# Mutating a nanobody against a *Paenibacillus* phosphopantetheine-binding protein

The target was a small phosphopantetheine-binding protein from *Paenibacillus*, or possibly one domain of it. The site was largely helical, with aliphatic side chains among polar and charged ones.

Target sequence: MGNVEQIVLNSYRKVLEDSGRDTNVSLDVVIGRNTGLDSLGLVNLMVEIEEALDITLESVLIEIRQSIMLFELVPLVERALKESMS

Starting nanobody (VHH): QVQLVESGGGLVQAGDSLRLSCAASGRTRRGAFMGWFRQALGKEREFVAVIDRIFGNTYYTDSVKGRFTISRDNAKNTVYLQMNSLKPEDTAVYYCARGFPGLDQNVDDPSEYDYWGQGTQVTVSS

In silico complex, binder last:
């Protein structure tokens, strides 16, 4: 599992833990209420990722909102991270 | 040290405008949702408006829609409430709040907010 994959997964686990949900999860989940990633959960997830990487996700937010599966965020976060290194 | 600092309150006449500001420092900079609650004399604290830090989605209580506008400046860690067409029923102490409202919960629940300011008085005379 790549470094960004681990950070996204760990951030997701933090969101779930703070909400009292089971953290035995993978990135192979649908973004939605049933997986804890409704509009509130997704905002919380983005904040955790930004803080973990010390970056902004502004350049990829539109694509994040269009994502269906959580693993789709990994290449988007990787792109945002690459942009911060320029 | 944890601090949210409100400013911009005061005494105004009905129909006037006010702009509230809330700046955050230290650990109070954390919060996925930021906004305003108010408490009128003899009443419970009620939701006014919140904005999310990421997408900028805004949420308002019905009685202020069309009159109040919430906004944020993430670089300054500051949230604003522009209050237009003020009415006497808007008279209250306005509290800045930040937190992580839980999954499947409404952003209007004050128990979901971890950080609160000391409050600023807004008084609207007729």
């Amino acid at each position: 599992m790549g470094n960004v994959e681990q950070i996204v997964l760990n951030s997701y686990r933090k969101v779930l833990e703070d909400s009292g949900r089971d953290t035995n999860v993978s990135l192979d989940v649908v973004i939605g209420r049933n997986t804890g990633l409704d509009s509130l959960g997704l905002v919380n997830l983005m904040v955790e990722i930004e803080e973990a990487l010390d970056i902004t996700l502004e350049s990829v937010l539109i694509e994040i909102r269009q994502s269906i599966m959580l693993f789709e965020l990994v290449p988007l976060v990787e792109r945002a991270l690459k942009e911060s290194m320029s | 040290q944890v601090q949210l600092v409100e400013s911009g309150g005061g005494l105004v006449q009905a129909g006037d405008s006010l702009r509230l500001s809330c700046a955050a420092s230290g650990r109070t900079r954390r919060g996925a949702f930021m906004g305003w609650f108010r408490q009128a004399l003899g009443k419970e604290r009620e939701f006014v408006a919140v904005i999310d830090r990421i997408f900028g989605n805004t949420y308002y209580t019905d009685s202020v829609k069309g009159r109040f506008t919430i906004s944020r400046d993430n670089a300054k860690n500051t949230v604003y409430l522009q209050m237009n067409s003020l009415k006497p029923e808007d008279t209250a102490v306005y509290y800045c709040a930040r937190g992580f409202p839980g999954l499947d919960q409404n952003v209007d629940d004050p128990s979901e907010y971890d950080y609160w300011g000391q409050g600023t008085q807004v008084t609207v005379s007729s």

All structures and binding outcomes were computer predictions rather than measurements. Residues are numbered sequentially along each chain, without an antibody numbering scheme.

Initially, the binder's F33 (CDR1), I54 and F55 (CDR2) gathered around target V43, while its R30 and R53 formed salt bridges with target E51. Each design was made from, and compared with, the best so far, termed the parent.

## F55→L and D104→S

Together, F55→L and D104→S were predicted to be damaging. F55 had rested against target L42, V43, L61 and R65, while D104 in CDR3 had paired with target R21, close to the like-charged D38. The design could not be placed confidently, perhaps because it gave up both aromatic surface and a salt bridge.

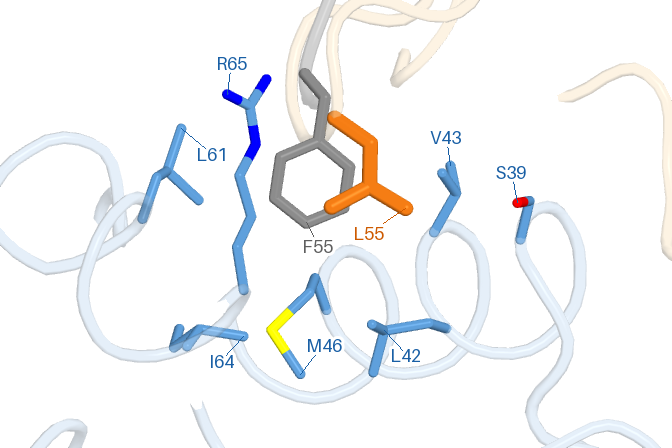
F55→L beside target L42, V43, L61 and R65, with the old side chain gray, the new one orange and target residues blue. Each close-up shows one of several predicted models, with close polar atoms joined by dashes; only those that persist from model to model count as bonds in the text.

## R30→M, I54→V, F100→G and G102→P

The predicted effect of R30→M, I54→V, F100→G and G102→P was negative. No reliable binding mode emerged. Methionine could not reproduce R30's salt bridge to target E51, and shrinking I54 and F100 plausibly uncovered target V47, which both had contacted.

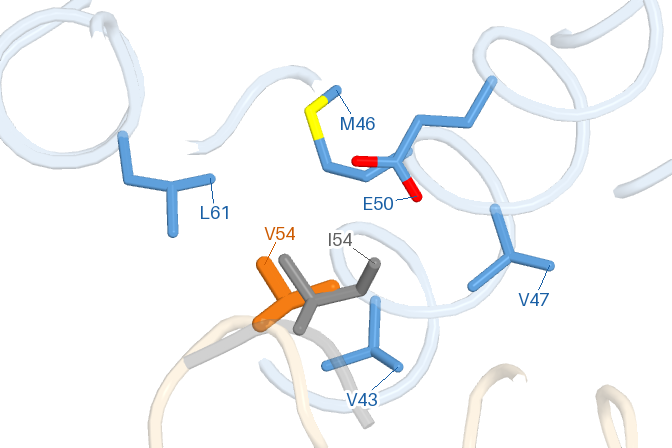
I54→V beside target V43, M46, V47 and L61.

## A32→V, F33→G, P101→A and L103→P

Combining A32→V, F33→G, P101→A and L103→P was predicted to be damaging. F33 had covered target L40 and V43, and L103 had met target V15, S19, G36 and G41. Losing these large hydrophobic side chains was a possible cause, although the new geometry remained uncertain.

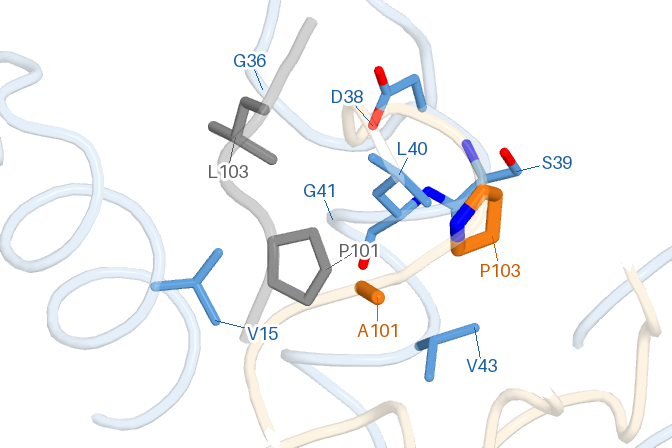
L103→P and P101→A, superimposed on the parent's pose, near target V15, G36, L40 and G41.

## P101→Q and L103→Q

The CDR3 mutations P101→Q and L103→Q were predicted to be advantageous, and both were carried forward. Position 101 remained peripheral, and Q103 kept only target S19 among leucine's partners. Elsewhere, binder N57 gained a hydrogen bond to target S39 and binder F100 reached target E48, while binder A32, F33 and R53 lost some packing. The benefit may therefore have come from a wider adjustment of the interface.

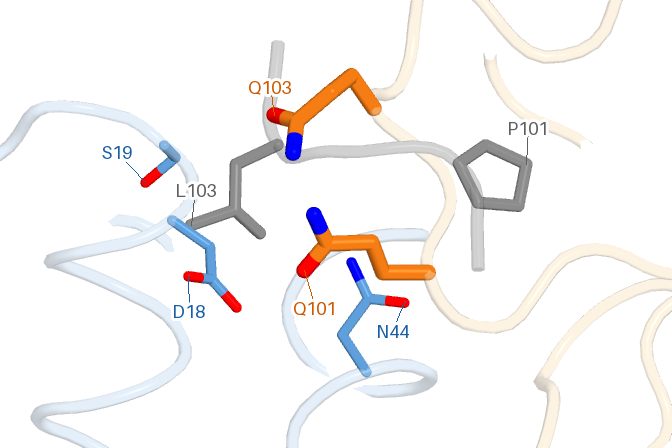
L103→Q and P101→Q near target D18, S19 and N44, with the earlier binder superimposed on the new pose.

## F33→E, F55→L, F100→V and Q105→S

With F33→E, F55→L, F100→V and Q105→S, the predicted effect was strongly negative. All three phenylalanines had contributed packing, and no dependable complex was obtained without them. Glutamate probably suited target L40 poorly, since burying a charge against hydrocarbon is costly.

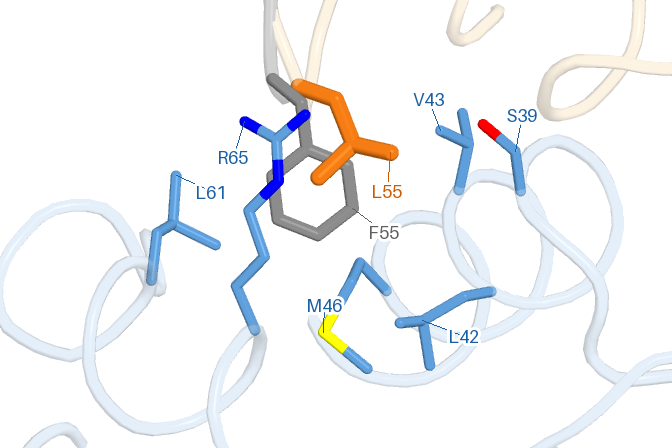
F55→L, overlaid on the parent's pose, beside target L42, V43, L61 and R65.

## R29→W and G102→D

R29→W with G102→D was predicted to be severely damaging. R29 had lacked a steady partner, whereas G102's backbone had hydrogen-bonded to target N44. Aspartate might have distorted that backbone, or tryptophan crowded CDR1, but the modelled complex was too uncertain to tell.

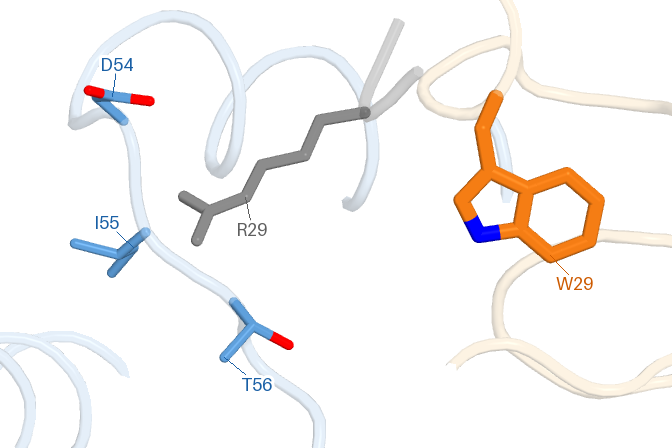
R29→W, overlaid on the parent's pose, near target D54, I55 and T56.

## R53→Y and I54→V

In CDR2, R53→Y and I54→V had a strongly negative predicted effect. R53 had formed a salt bridge with target E50, and I54 had nestled among target V43, M46, V47 and L61. Removing the charge while shortening its hydrophobic neighbour may explain why no convincing orientation was found.

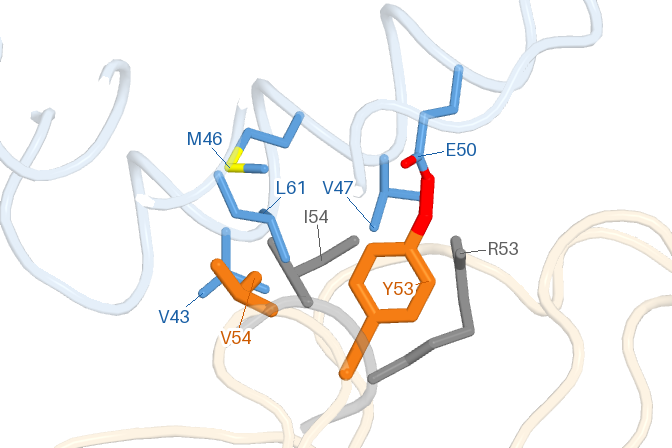
I54→V and R53→Y beside target V43, M46, V47, E50 and L61.

## R27→T and R30→Q

R27→T and R30→Q were predicted to be tolerated, and the parent was retained. Position 27 had no persistent contact before or after, and Q30 lost only a marginal one with target E51. Binder F100 also left target E48. Neither arginine appeared important in this parent.

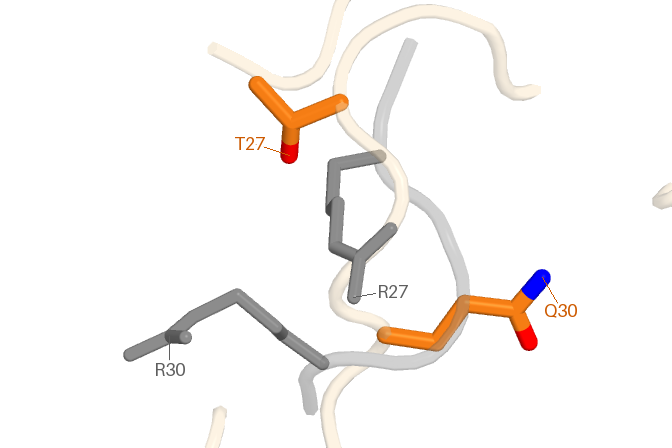
R30→Q and R27→T, with the parent overlaid on the new pose and no target residue near enough to draw.

## A32→L, F55→Y, G102→K and V107→P

The set A32→L, F55→Y, G102→K and V107→P was predicted to be highly damaging. Its placement was unresolved. Leucine may have been too large where A32 had grazed target V43, N44 and V47. Tyrosine's hydroxyl may have suited the largely nonpolar surroundings poorly, and lysine may have disturbed the backbone bond to target N44.

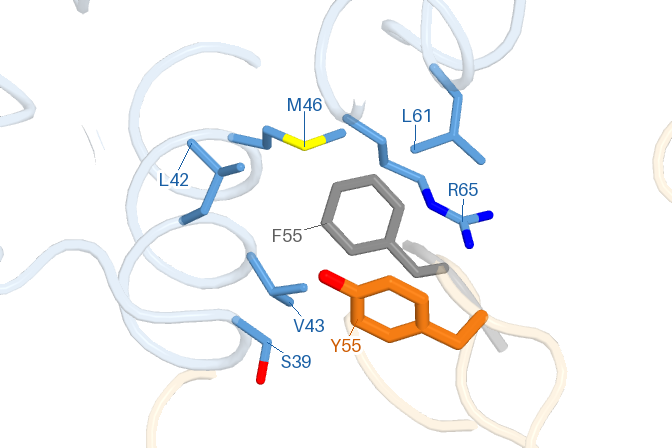
F55→Y among target L42, V43, M46, L61 and R65.

## G99→N and Q103→I

G99→N and Q103→I had a strongly positive predicted effect, and this design became the parent. Whereas Q103 had touched target S19, I103 lay against target L40 and hydrogen-bonded through its backbone to target N44. Binder F33 regained target V43, and binder D104 met target S19 and escaped the like charge of target D38. Isoleucine plausibly suited the leucine surface, but N99, which like glycine had no steady contact, may also have helped by shaping CDR3.

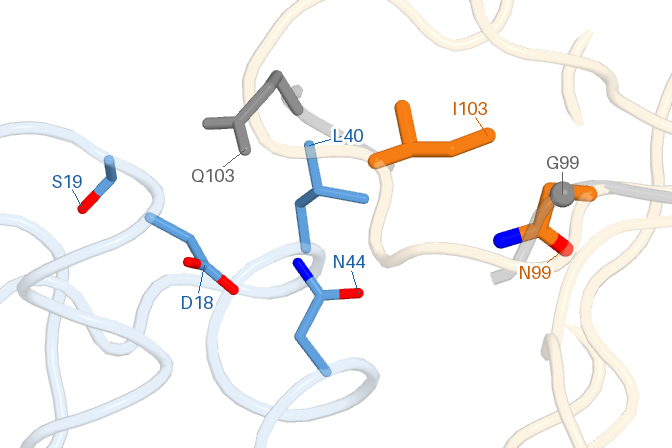
Q103→I and G99→N with target D18, S19, L40 and N44.

## N57→L and G102→F

N57→L and G102→F were together predicted to be damaging. L57 still touched target S39 but lost the hydrogen bond to it. The backbone bond to target N44 passed from binder I103 to F102, and binder R29 lost a salt bridge to target D54. New contacts, including binder F100 against target V47, apparently did not compensate.

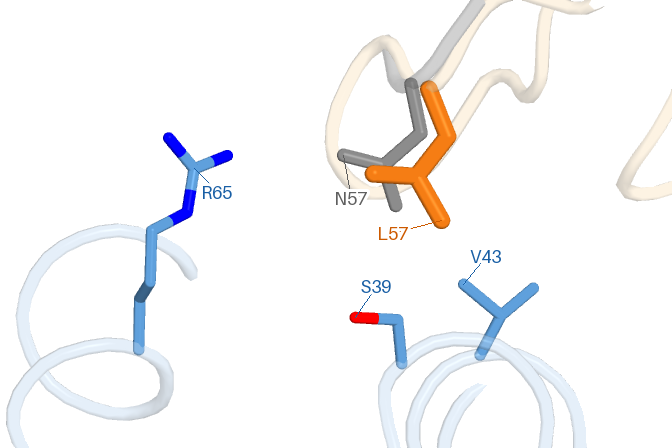
N57→L near target S39, V43 and R65.

## A32→F, F55→W, N57→Y and I103→F

For A32→F, F55→W, N57→Y and I103→F, the predicted effect was sharply negative. Every side chain grew, and no trustworthy arrangement resulted. Crowding was a reasonable inference, because F55 already fitted against target L42, V43, M46, L61 and R65, and I103 against target L40.

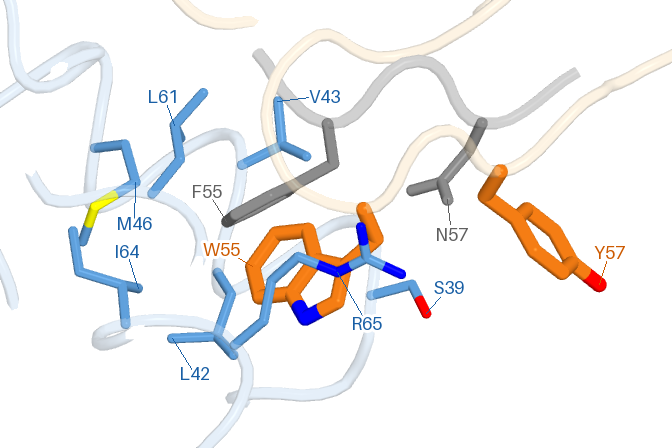
F55→W and N57→Y beside target S39, L42, M46, L61 and R65.

## G31→V, F33→P, G102→K and D104→P

Introducing G31→V, F33→P, G102→K and D104→P was predicted to be very damaging. The ring covering target L40 and V43 was removed, and the binding mode became unclear. Replacing two glycines and adding two prolines may also have restricted the loops' conformations.

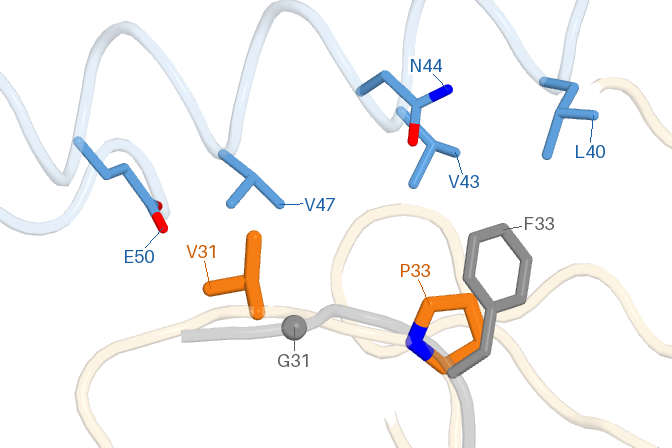
G31→V and F33→P, superimposed on the parent's pose, near target L40, V43 and V47.

## Q101→P, D104→L, Q105→H and D109→G

Q101→P, D104→L, Q105→H and D109→G were predicted to be highly advantageous, and all were carried forward. The restored P101 met target E51, where glutamine had lacked a steady partner. Position 104 exchanged packing against target S19 for a backbone hydrogen bond to target N44. Q105 had merely brushed target L40, whereas H105 leaned on target D18 and hydrogen-bonded to it. Position 109 stayed out of contact.

Binder I103 gained target K14 and V15 but gave up its own bond to N44, and binder N57 lost its bond to target S39. Removing two aspartates may also have suited this acidic target, although no mutation was tested alone.

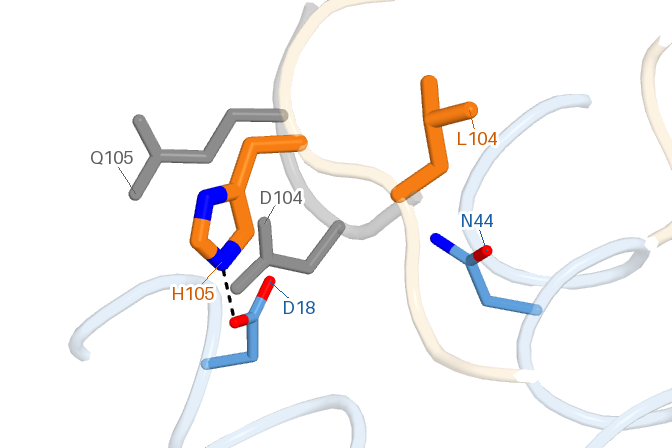
D104→L and Q105→H beside target D18 and N44, with the earlier binder overlaid on the new pose.

## N99→G, F100→Y, G109→D and D114→A

The predicted effect of N99→G, F100→Y, G109→D and D114→A was strongly negative. None of these positions had steady target contacts before or after, yet binder R29 and P101 both lost target E51. This suggested an indirect effect through loop shape.

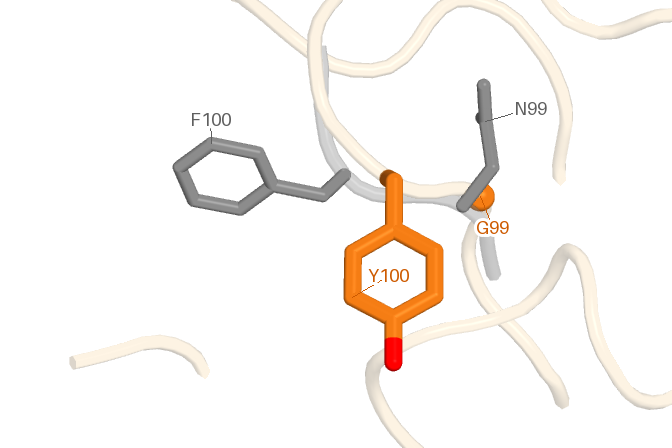
N99→G and F100→Y, with no target residue close enough to show.

## F100→Y, L104→M, G109→D and D114→A

F100→Y, L104→M, G109→D and D114→A were predicted to be tolerated, leaving the parent in place. M104 preserved the backbone bond to target N44 and added packing against target L40, while the other three positions remained without steady contacts. Because those three mutations also appeared in the preceding design, N99→G was the likely cause of that decline, unless methionine compensated here.

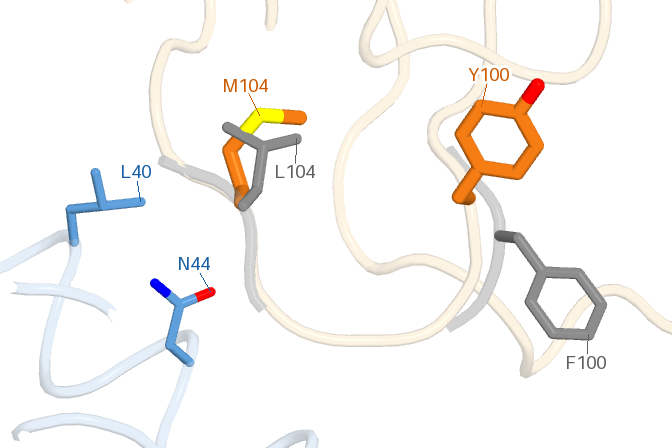
L104→M and F100→Y with target L40 and N44.

## The resulting nanobody

The best design overall came from Q101→P, D104→L, Q105→H and D109→G, and was predicted to bind far better than the start, with a confidently modelled interface. Its net mutations, all in CDR3, were G99→N, L103→I, D104→L, Q105→H and D109→G.

Final sequence: QVQLVESGGGLVQAGDSLRLSCAASGRTRRGAFMGWFRQALGKEREFVAVIDRIFGNTYYTDSVKGRFTISRDNAKNTVYLQMNSLKPEDTAVYYCARNFPGILHNVDGPSEYDYWGQGTQVTVSS

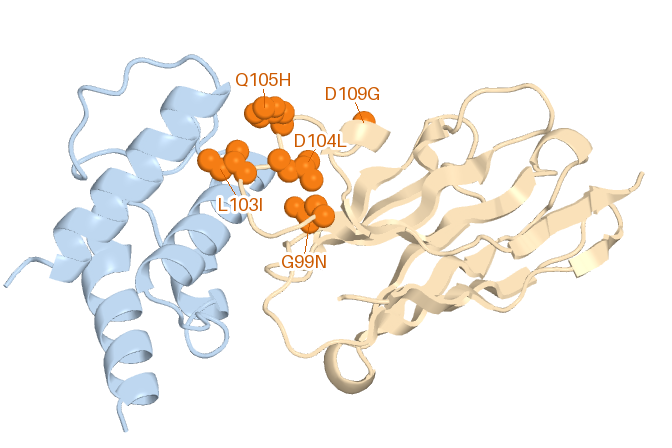
The final complex, with the target pale blue, the binder pale orange and side chains that differ from the start as orange spheres.

## What the predictions favored

The predictions favored hydrophobic cover around target V43, supplied by phenylalanines at binder positions 33 and 55 and isoleucine at 54. Binder R29 and R53 complemented the acidic target residues E50, E51 and D54.

In CDR3, the favored combination was proline at 101 against target E51, isoleucine at 103 against target K14 and V15, leucine or methionine at 104 with its backbone bonded to target N44, and histidine at 105 bonded to target D18. Binder N99 appeared worth keeping despite lacking steady contact.

The predictions disfavored designs that replaced binder F33, R53, I54, F55 or G102, or enlarged A32 or N57. These mutations always came in combinations, so their individual costs remained uncertain.